Client: A lone tryptophan stands out among the prolines and tyrosines of this site, on a DUF427 domain-containing protein from Hyphomicrobiales.

The target is: MKTSGNPSPGFARNPGKSISVAPYEGTVTVRSGDRIIADSGRAKLLTEVPYPPVLYVPFGDIDFGALEKTSTSTHCPYKGDASYWSVKGGAKDAMWAYEAPFDEMAEIKDHGAFYPDRVTVETR

The starting nanobody is: EVQLLESGGGEVQPGGSLRLSCAASGFTSNLYDESWYRQAPGKQREWVSEIEYDGIIFYAESVKGRFTISRDNAKNTLYLQMSSLRAEDTAVYYCAKQLPGAYPGPYAHWGQGTLVTVKP

The predicted pose of the binder on its target:
């Protein structure tokens, strides 16, 4: 028997919900002032109605030395629990990530997403 | 410009009931995902319940069957009816709203919180 160890209650209740994840074709640079927080050519683009599209940057391309994990957490019935990081000396809770997403959202596991009103997010 | 104000907290005996309210002001839409969260002393803030903009309702397993989320869109007010309260329900309760279409991901507006204390 194959089990999905962590299925989404959201998709179970609402199987018509559309969340898509695709490779982003381009580069993403995230800055706080002069400091580069992330620089990635391997980001993923998440599209979820009604939210704007969101860029998810793999943890391997993020400078966690510039970030401090906080006690903030939010929950999405489709994605799971989000953890949060502040920029050290900068914006509070500027990055979120799903470290243990529901099975349907495994593609964004250990990817960080950034609030564009708290840090500078540039794409090329 | 969006403000959220929780009320209805207080002290209660185990097994008791409370109704929390979250009054919202300053928004230009009634299409919000609305949530309750709580934070016990020394713990991370944890999700309790959500009512989505289209009316779908979810509960954390720890409160399912004891808590009921509802909203009155005409009054811009979110409610949490809490029953069969236990000591582990002691926390500051926060409401949050997520603005579809305007904010990426799970960014939400938060209230200041209302304290619920369940006496031993």
């Amino acid at each position: 028997m194959k089990t999905s160890g962590n299925p989404s209650p959201g998709f179970a209740r609402n199987p018509g919900k559309s969340i898509s994840v695709a490779p982003y074709e381009g580069t993403v640079t995230v800055r706080s002032g002069d400091r580069i927080i992330a620089d990635s050519g391997r980001a993923k683009l998440l599209t979820e109605v009604p939210y704007p599209p969101v860029l998810y940057v793999p943890f391997g391309d993020i400078d966690f030395g510039a970030l401090e994990k906080t006690s903030t957490s939010t929950h999405c019935p489709y994605k799971g629990d989000a953890s949060y990081w502040s920029v050290k000396g900068g914006a509070k809770d500027a990055m979120w990530a799903y470290e243990a997403p529901f099975d349907e959202m495994a593609e964004i596991k250990d990817h960080g997403a950034f609030y564009p009103d708290r840090v500078t997010v540039e794409t090329r | 410009e969006v403000q959220l104000l929780e009320s209805g907290g207080g002290e209660v005996q185990p097994g008791g009931s409370l109704r929390l309210s979250c009054a919202a002001s300053g928004f230009t839409s009634n299409l919000y995902d609305e949530s309750w969260y709580r934070q016990a002393p020394g713990k991370q803030r944890e999700w309790v319940s959500e009512i989505e903009y289209d009316g779908i309702i979810f509960y954390a397993e720890s409160v399912k069957g004891r808590f009921t989320i509802s909203r009155d869109n005409a009054k811009n007010t979110l409610y949490l009816q809490m029953s069969s309260l236990r000591a582990e329900d002691t926390a500051v309760y926060y409401c949050a709203k997520q603005l579809p279409g305007a904010y990426p991901g799970p960014y939400a507006h938060w209230g200041q919180g209302t304290l619920v204390t369940v006496k031993p």

Consultant: That is target Trp96, which meets Pro104 and Pro106 of the binder's CDR3 loop, numbering sequentially along each chain. Binder CDR2 lies against target Arg13 and Pro77, and the framework against target Thr74 and His75. All structures and outcomes here are computed, not measured.

Client: Is the CDR3 mutant Y103N expected to keep, gain or lose binding?

Consultant: Likely to keep it. Binder Tyr103 only grazes target Pro52, and the smaller, polar asparagine only grazes target Tyr115, so little seems at stake. The starting design remains our reference, the best so far.

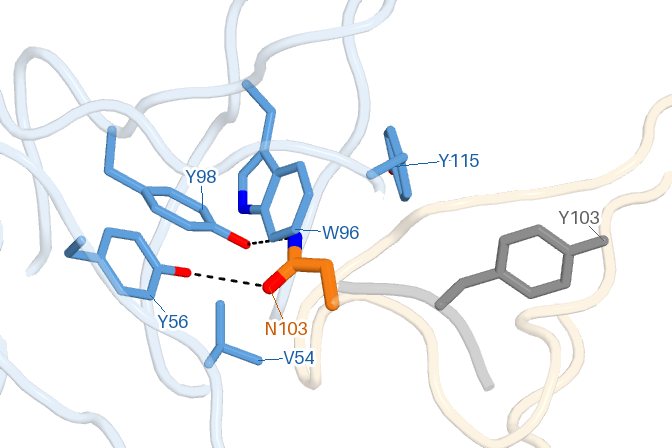
Y103N, with the old binder overlaid on the new pose, shows the old side chain in gray, the new in orange, and target residues including Trp96 and Tyr115 in blue. Only one of the repeated predictions is pictured each time, with dashes for its possible hydrogen bonds; the description keeps to bonds found in a majority of the models.

Client: Is binding preserved with Q98R and A108P together in CDR3?

Consultant: Preserved and improved, by prediction. Neither original residue has a steady partner. Now binder Arg98 brushes target His75, Cys76 and Pro77, while binder Pro108 rests on target Thr74. Binder Tyr107 gains target Thr72 and Tyr84, though binder Glu52 loses target Tyr78 and binder Pro104 leaves target Trp96. Proline may stiffen the loop usefully, but neither substitution can be credited alone. This mutant becomes the reference.

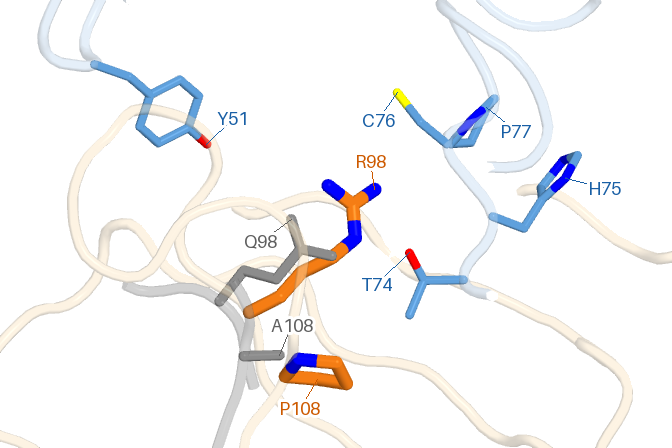
Q98R and A108P are shown with target Tyr51, Thr74, His75, Cys76 and Pro77.

Client: Any binding benefit from Y103V?

Consultant: Yes, a predicted benefit. In this reference binder Tyr103 lies against target Pro116, whereas valine finds no lasting partner, so the contacts don't explain the gain. Y103V is carried forward with Q98R and A108P.

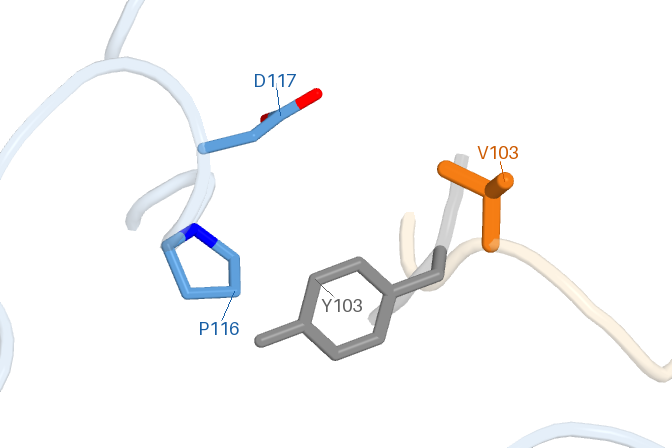
Y103V is shown beside target Pro116 and Asp117.

Client: Should Y107R, also in CDR3, keep, gain or lose binding?

Consultant: It is predicted to lose binding. Binder Tyr107 sits against target Thr72 and Tyr84, with backbone hydrogen bonds to target Tyr84 and Tyr115. Arginine instead leans on target Tyr115 and forms a salt bridge with Asp117, but approaches the target's positive Arg118. The new charge pair apparently cannot repay the lost aromatic packing and the repulsion. The reference stands.

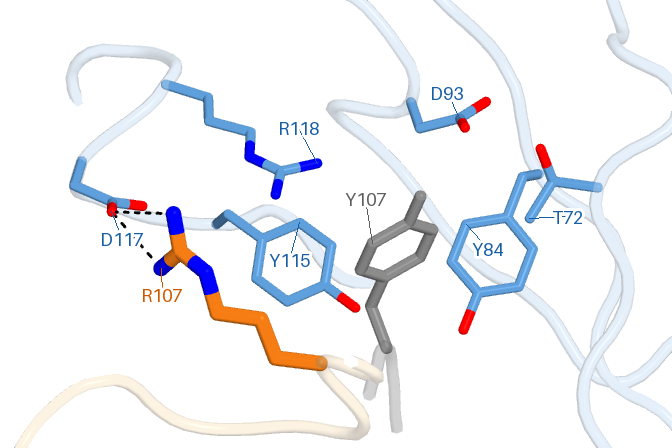
Y107R appears among target Thr72, Tyr84, Tyr115, Asp117 and Arg118.

Client: Does binding hold up with Y53V and F58W in CDR2?

Consultant: No, predicted binding is reduced. Binder Tyr53 rests on target Pro50, a contact the shorter valine loses. Binder Trp58 keeps the phenylalanine's target partners, Gly10, Arg13 and Pro77, and adds Pro9, while binder Tyr107 comes off target Thr72 and Tyr84. Either the missing ring or the larger one could be responsible, and neither substitution is kept.

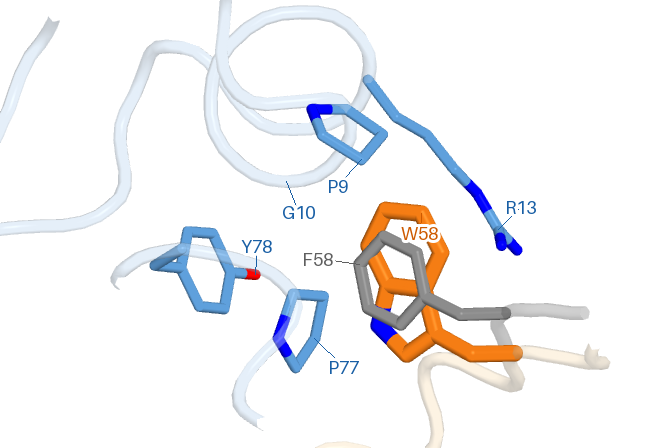
F58W is shown with target Pro9, Gly10, Arg13 and Pro77.

Client: Any benefit from P100A with P106E in CDR3?

Consultant: None. The pair is a large predicted liability and is dropped. Binder Ala100 retains the proline's contacts with target Pro50 and Tyr51. Binder Pro106, however, lies on target Trp96, and glutamate merely skims target Tyr115. Binder Tyr107 also loses target Thr72. A flexible, charged chain plausibly suits the tryptophan less than a proline ring does, though the two substitutions aren't separated here.

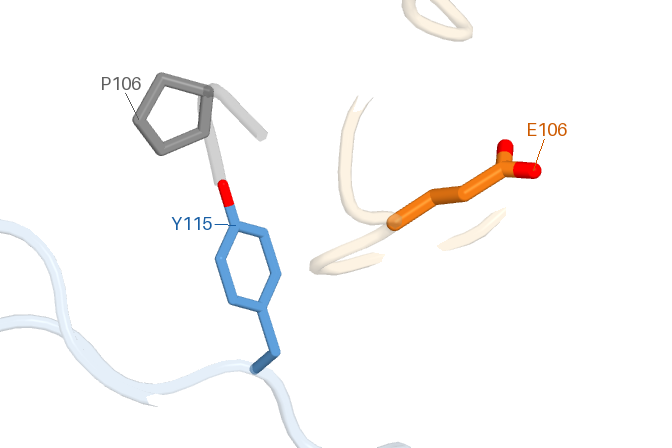
P106E is shown near target Tyr115, with the old binder overlaid on the new pose.

Client: Would you expect P100S alone to keep, gain or lose binding?

Consultant: I would expect it to lose binding. Binder Pro100 touches both Pro50 and Tyr51 in a target loop, and serine holds only Tyr51. Being polar and more flexible, it probably gives up both nonpolar surface and loop shape. The reference keeps proline.

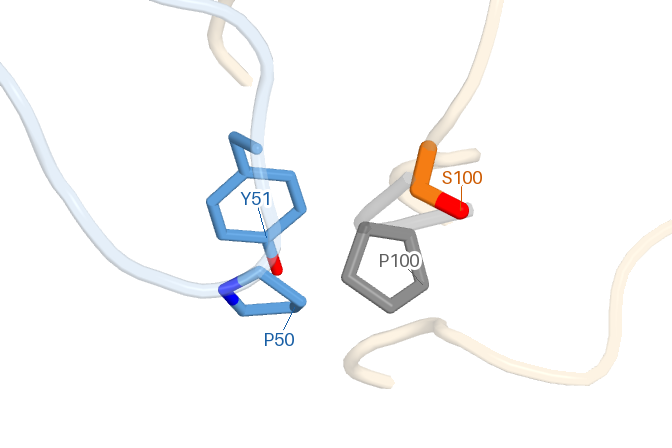
P100S appears beside target Pro50 and Tyr51.

Client: Is binding preserved in the CDR2 mutant E50Y?

Consultant: No, it is modelled as weaker. Binder Glu50 makes only glancing contact with target His75 and Pro77, while tyrosine settles against Pro77. Binder Arg98 gains a salt bridge to target Glu48, but binder Tyr107 loses target Thr72 and Tyr84. The bulkier ring may shift the binder at CDR3's expense, and the reference is unchanged.

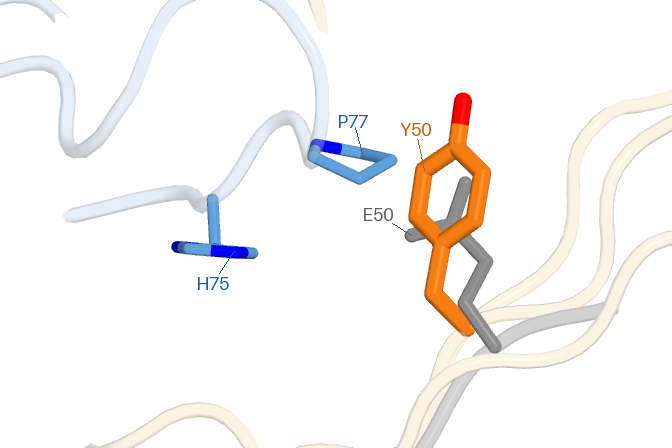
E50Y is shown with target His75 and Pro77.

Client: Is there any benefit from combining F58M and R98K?

Consultant: None, as predicted binding falls sharply. Binder Met58 keeps the ring's partners and adds target Tyr78, but binder Ile57 loses its backbone hydrogen bond to target Arg13. Binder Arg98, in this reference, both lies against and hydrogen-bonds to target Tyr51, and lysine keeps only the packing. Losing the flat ring, the arginine's polar head or both may explain it. Neither is carried forward.

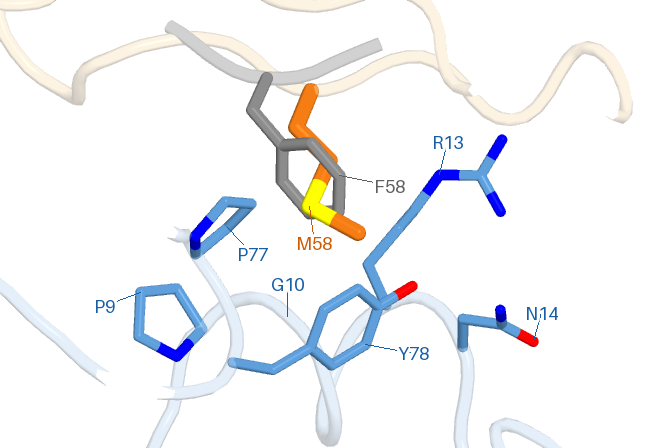
F58M appears among target Gly10, Arg13, Pro77 and Tyr78.

Client: Is I57T in CDR2 expected to keep, gain or lose binding?

Consultant: It is expected to keep it. With isoleucine or threonine, binder position 57 hydrogen-bonds to target Arg13 through its backbone, which presumably makes the side chain secondary. The reference retains isoleucine.

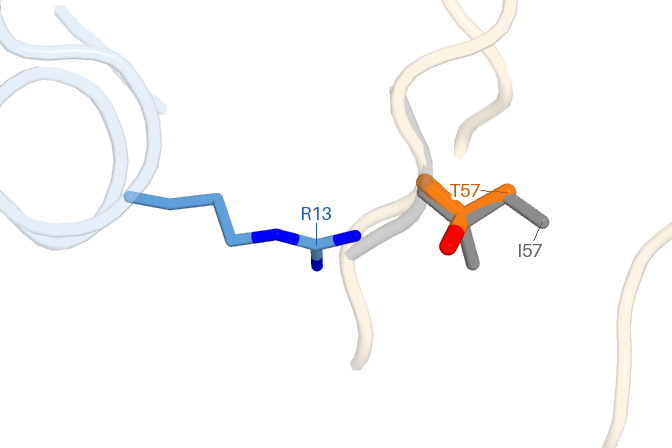
I57T is shown beside target Arg13.

Client: Does Y53F preserve binding?

Consultant: Yes, it is essentially preserved in the prediction. Either ring at binder position 53 rests on target Pro50, suggesting that the tyrosine hydroxyl adds little. Tyrosine stays in the reference.

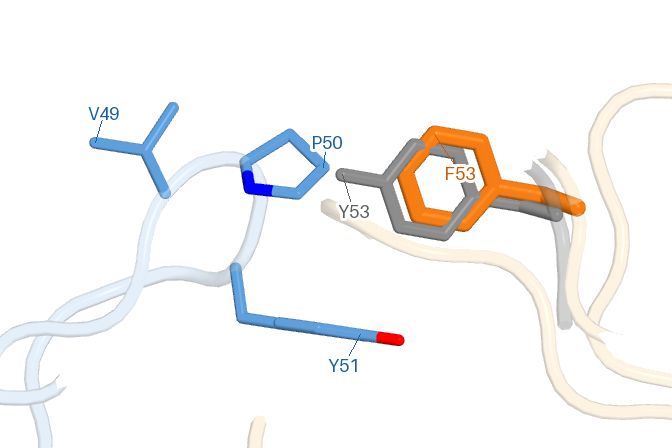
Y53F is shown with target Val49, Pro50 and Tyr51.

Client: Any binding benefit from F58Y in CDR2 with P104S in CDR3?

Consultant: None. It is a major computed liability, and the reference stands. Binder Tyr58 touches the same target residues as phenylalanine. Binder Pro104 nestles against target Pro52 and Pro116, and serine exchanges that nonpolar fit for a backbone hydrogen bond to target Tyr115. Both substitutions put a hydroxyl into a packed spot, and this mutant cannot divide the blame.

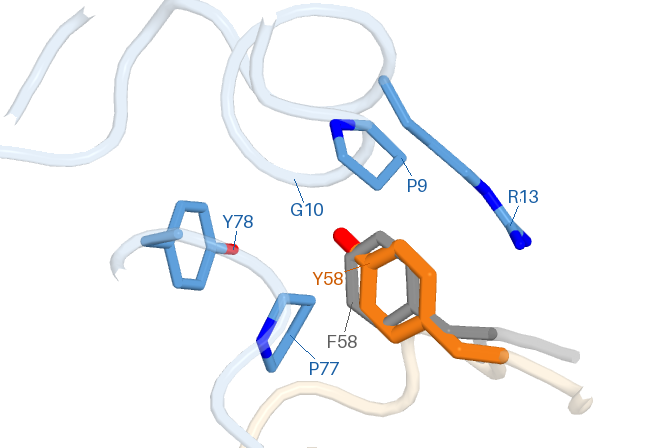
F58Y, from the pair with P104S, appears with target Gly10, Arg13 and Pro77.

Client: And should F58Y with Y107D keep, gain or lose binding?

Consultant: It is predicted to lose a great deal. Binder Tyr58 adds hydrogen bonds to target Tyr78 and the backbone of target Gly10. Binder Asp107 touches target Tyr115 and forms a salt bridge with Arg118, but gives up target Thr72 and Tyr84. Binder Pro104 also leaves target Pro52. The new polar links seem not to compensate, and both substitutions are dropped.

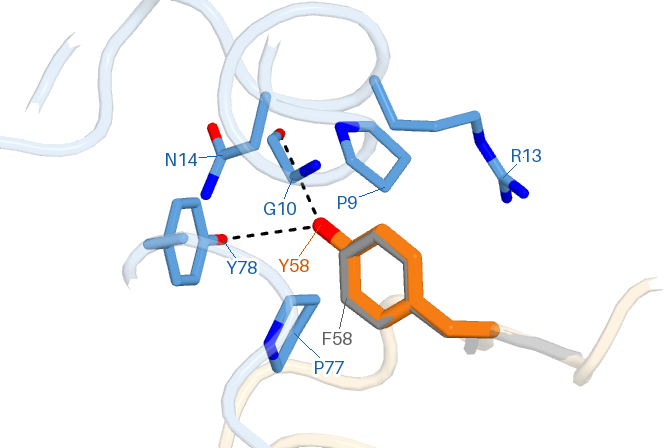
F58Y, from the pair with Y107D, appears with target Gly10, Arg13, Pro77 and Tyr78.

Client: Is binding preserved in the P106W mutant?

Consultant: No, the prediction is weaker binding. Binder Pro106 fits against target Trp96, whereas the much larger tryptophan only brushes target Tyr84 and Tyr115. Binder Pro104 loses target Pro52 and binder Tyr107 loses target Thr72, suggesting that the compact proline also positions its neighbours. It stays.

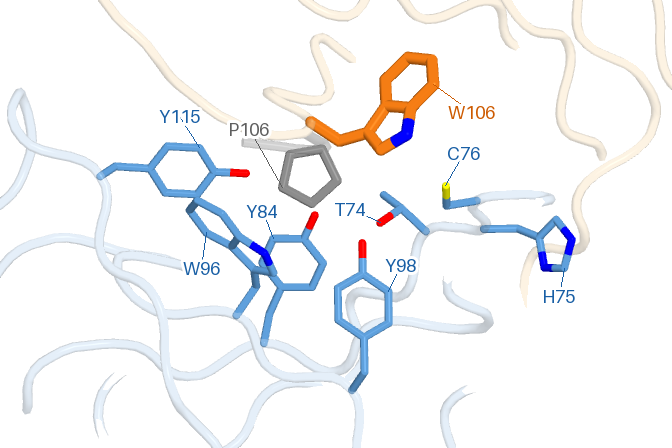
P106W is shown among target Tyr84, Trp96, Tyr98 and Tyr115.

Client: Any benefit from F58Y by itself?

Consultant: None. Even alone it is a large predicted liability, so the earlier F58Y pairs say little about their other substitutions. Binder Tyr58 retains target Gly10, Arg13 and Pro77 and adds a hydrogen bond to target Tyr78, so the contacts don't account for the loss. Stripping water from the hydroxyl might cost more than that bond returns. The reference keeps phenylalanine.

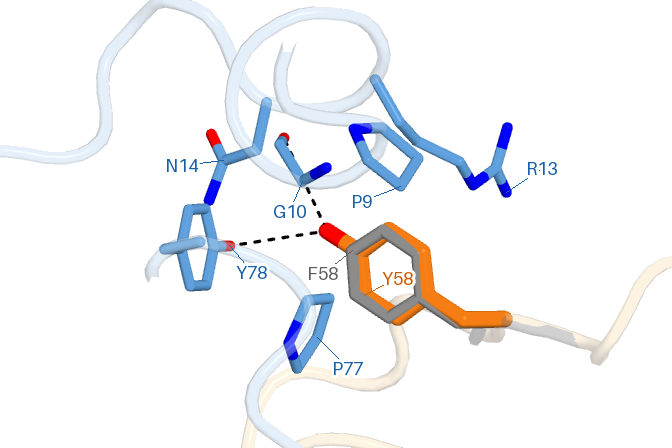
F58Y alone is shown with target Gly10, Arg13, Pro77 and Tyr78.

Client: Is E52D in CDR2 expected to keep, gain or lose binding?

Consultant: It is expected to gain binding. Binder Glu52 scarcely meets target Pro77 and Tyr78, while aspartate hydrogen-bonds to Tyr78. Binder Asp54 gains a hydrogen bond to target Asn14, although binder Arg98 nears the like-charged target Lys79. The shorter acid may reach its partner without disturbing the other contacts. This mutant becomes the reference.

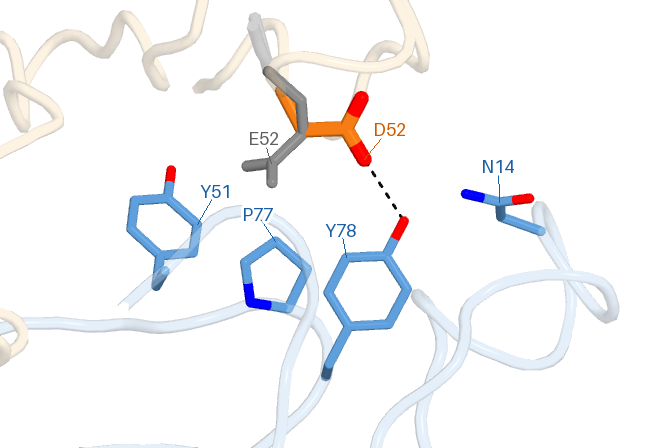
E52D appears with target Asn14, Tyr51, Pro77 and Tyr78.

Client: Which design is best overall?

Consultant: The one carrying E52D, Q98R, Y103V and A108P. It is predicted to bind far better than the start, and its interface is modelled with confidence.

Its sequence is: EVQLLESGGGEVQPGGSLRLSCAASGFTSNLYDESWYRQAPGKQREWVSEIDYDGIIFYAESVKGRFTISRDNAKNTLYLQMSSLRAEDTAVYYCAKRLPGAVPGPYPHWGQGTLVTVKP

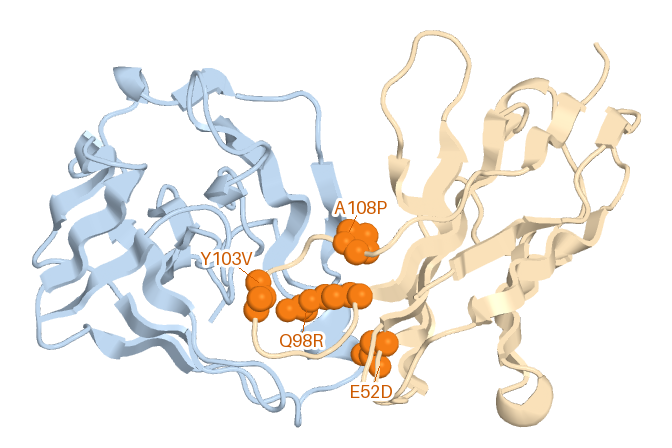
The whole final complex shows the target in pale blue, the binder in pale orange and the side chains changed from the start as orange spheres.

Client: So what does this target want from a binder?

Consultant: The predictions favor well-fitted rings and a few short polar links. In binder CDR2, that means Phe58 against target Gly10, Arg13 and Pro77, tyrosine or phenylalanine at 53 over target Pro50, and Asp52 bonded to target Tyr78. Binder position 57 works through its backbone and tolerates threonine, while framework Tyr37 and Trp47, never varied, meet target His75.

In binder CDR3, they favor Pro100 on target Pro50 and Tyr51, Pro106 on target Trp96, and Tyr107 on target Thr72 and Tyr84. Binder Arg98 and Pro108 are favored as a pair, and so is the compact binder Val103, which in the final complex lies against target Tyr115 and Asp117.

They argue against giving the binder tyrosine at 50 or 58, serine at 100, tryptophan at 106 or arginine at 107. An added hydrogen bond or salt bridge does not ensure a predicted gain here, especially when existing ring packing is lost to make it.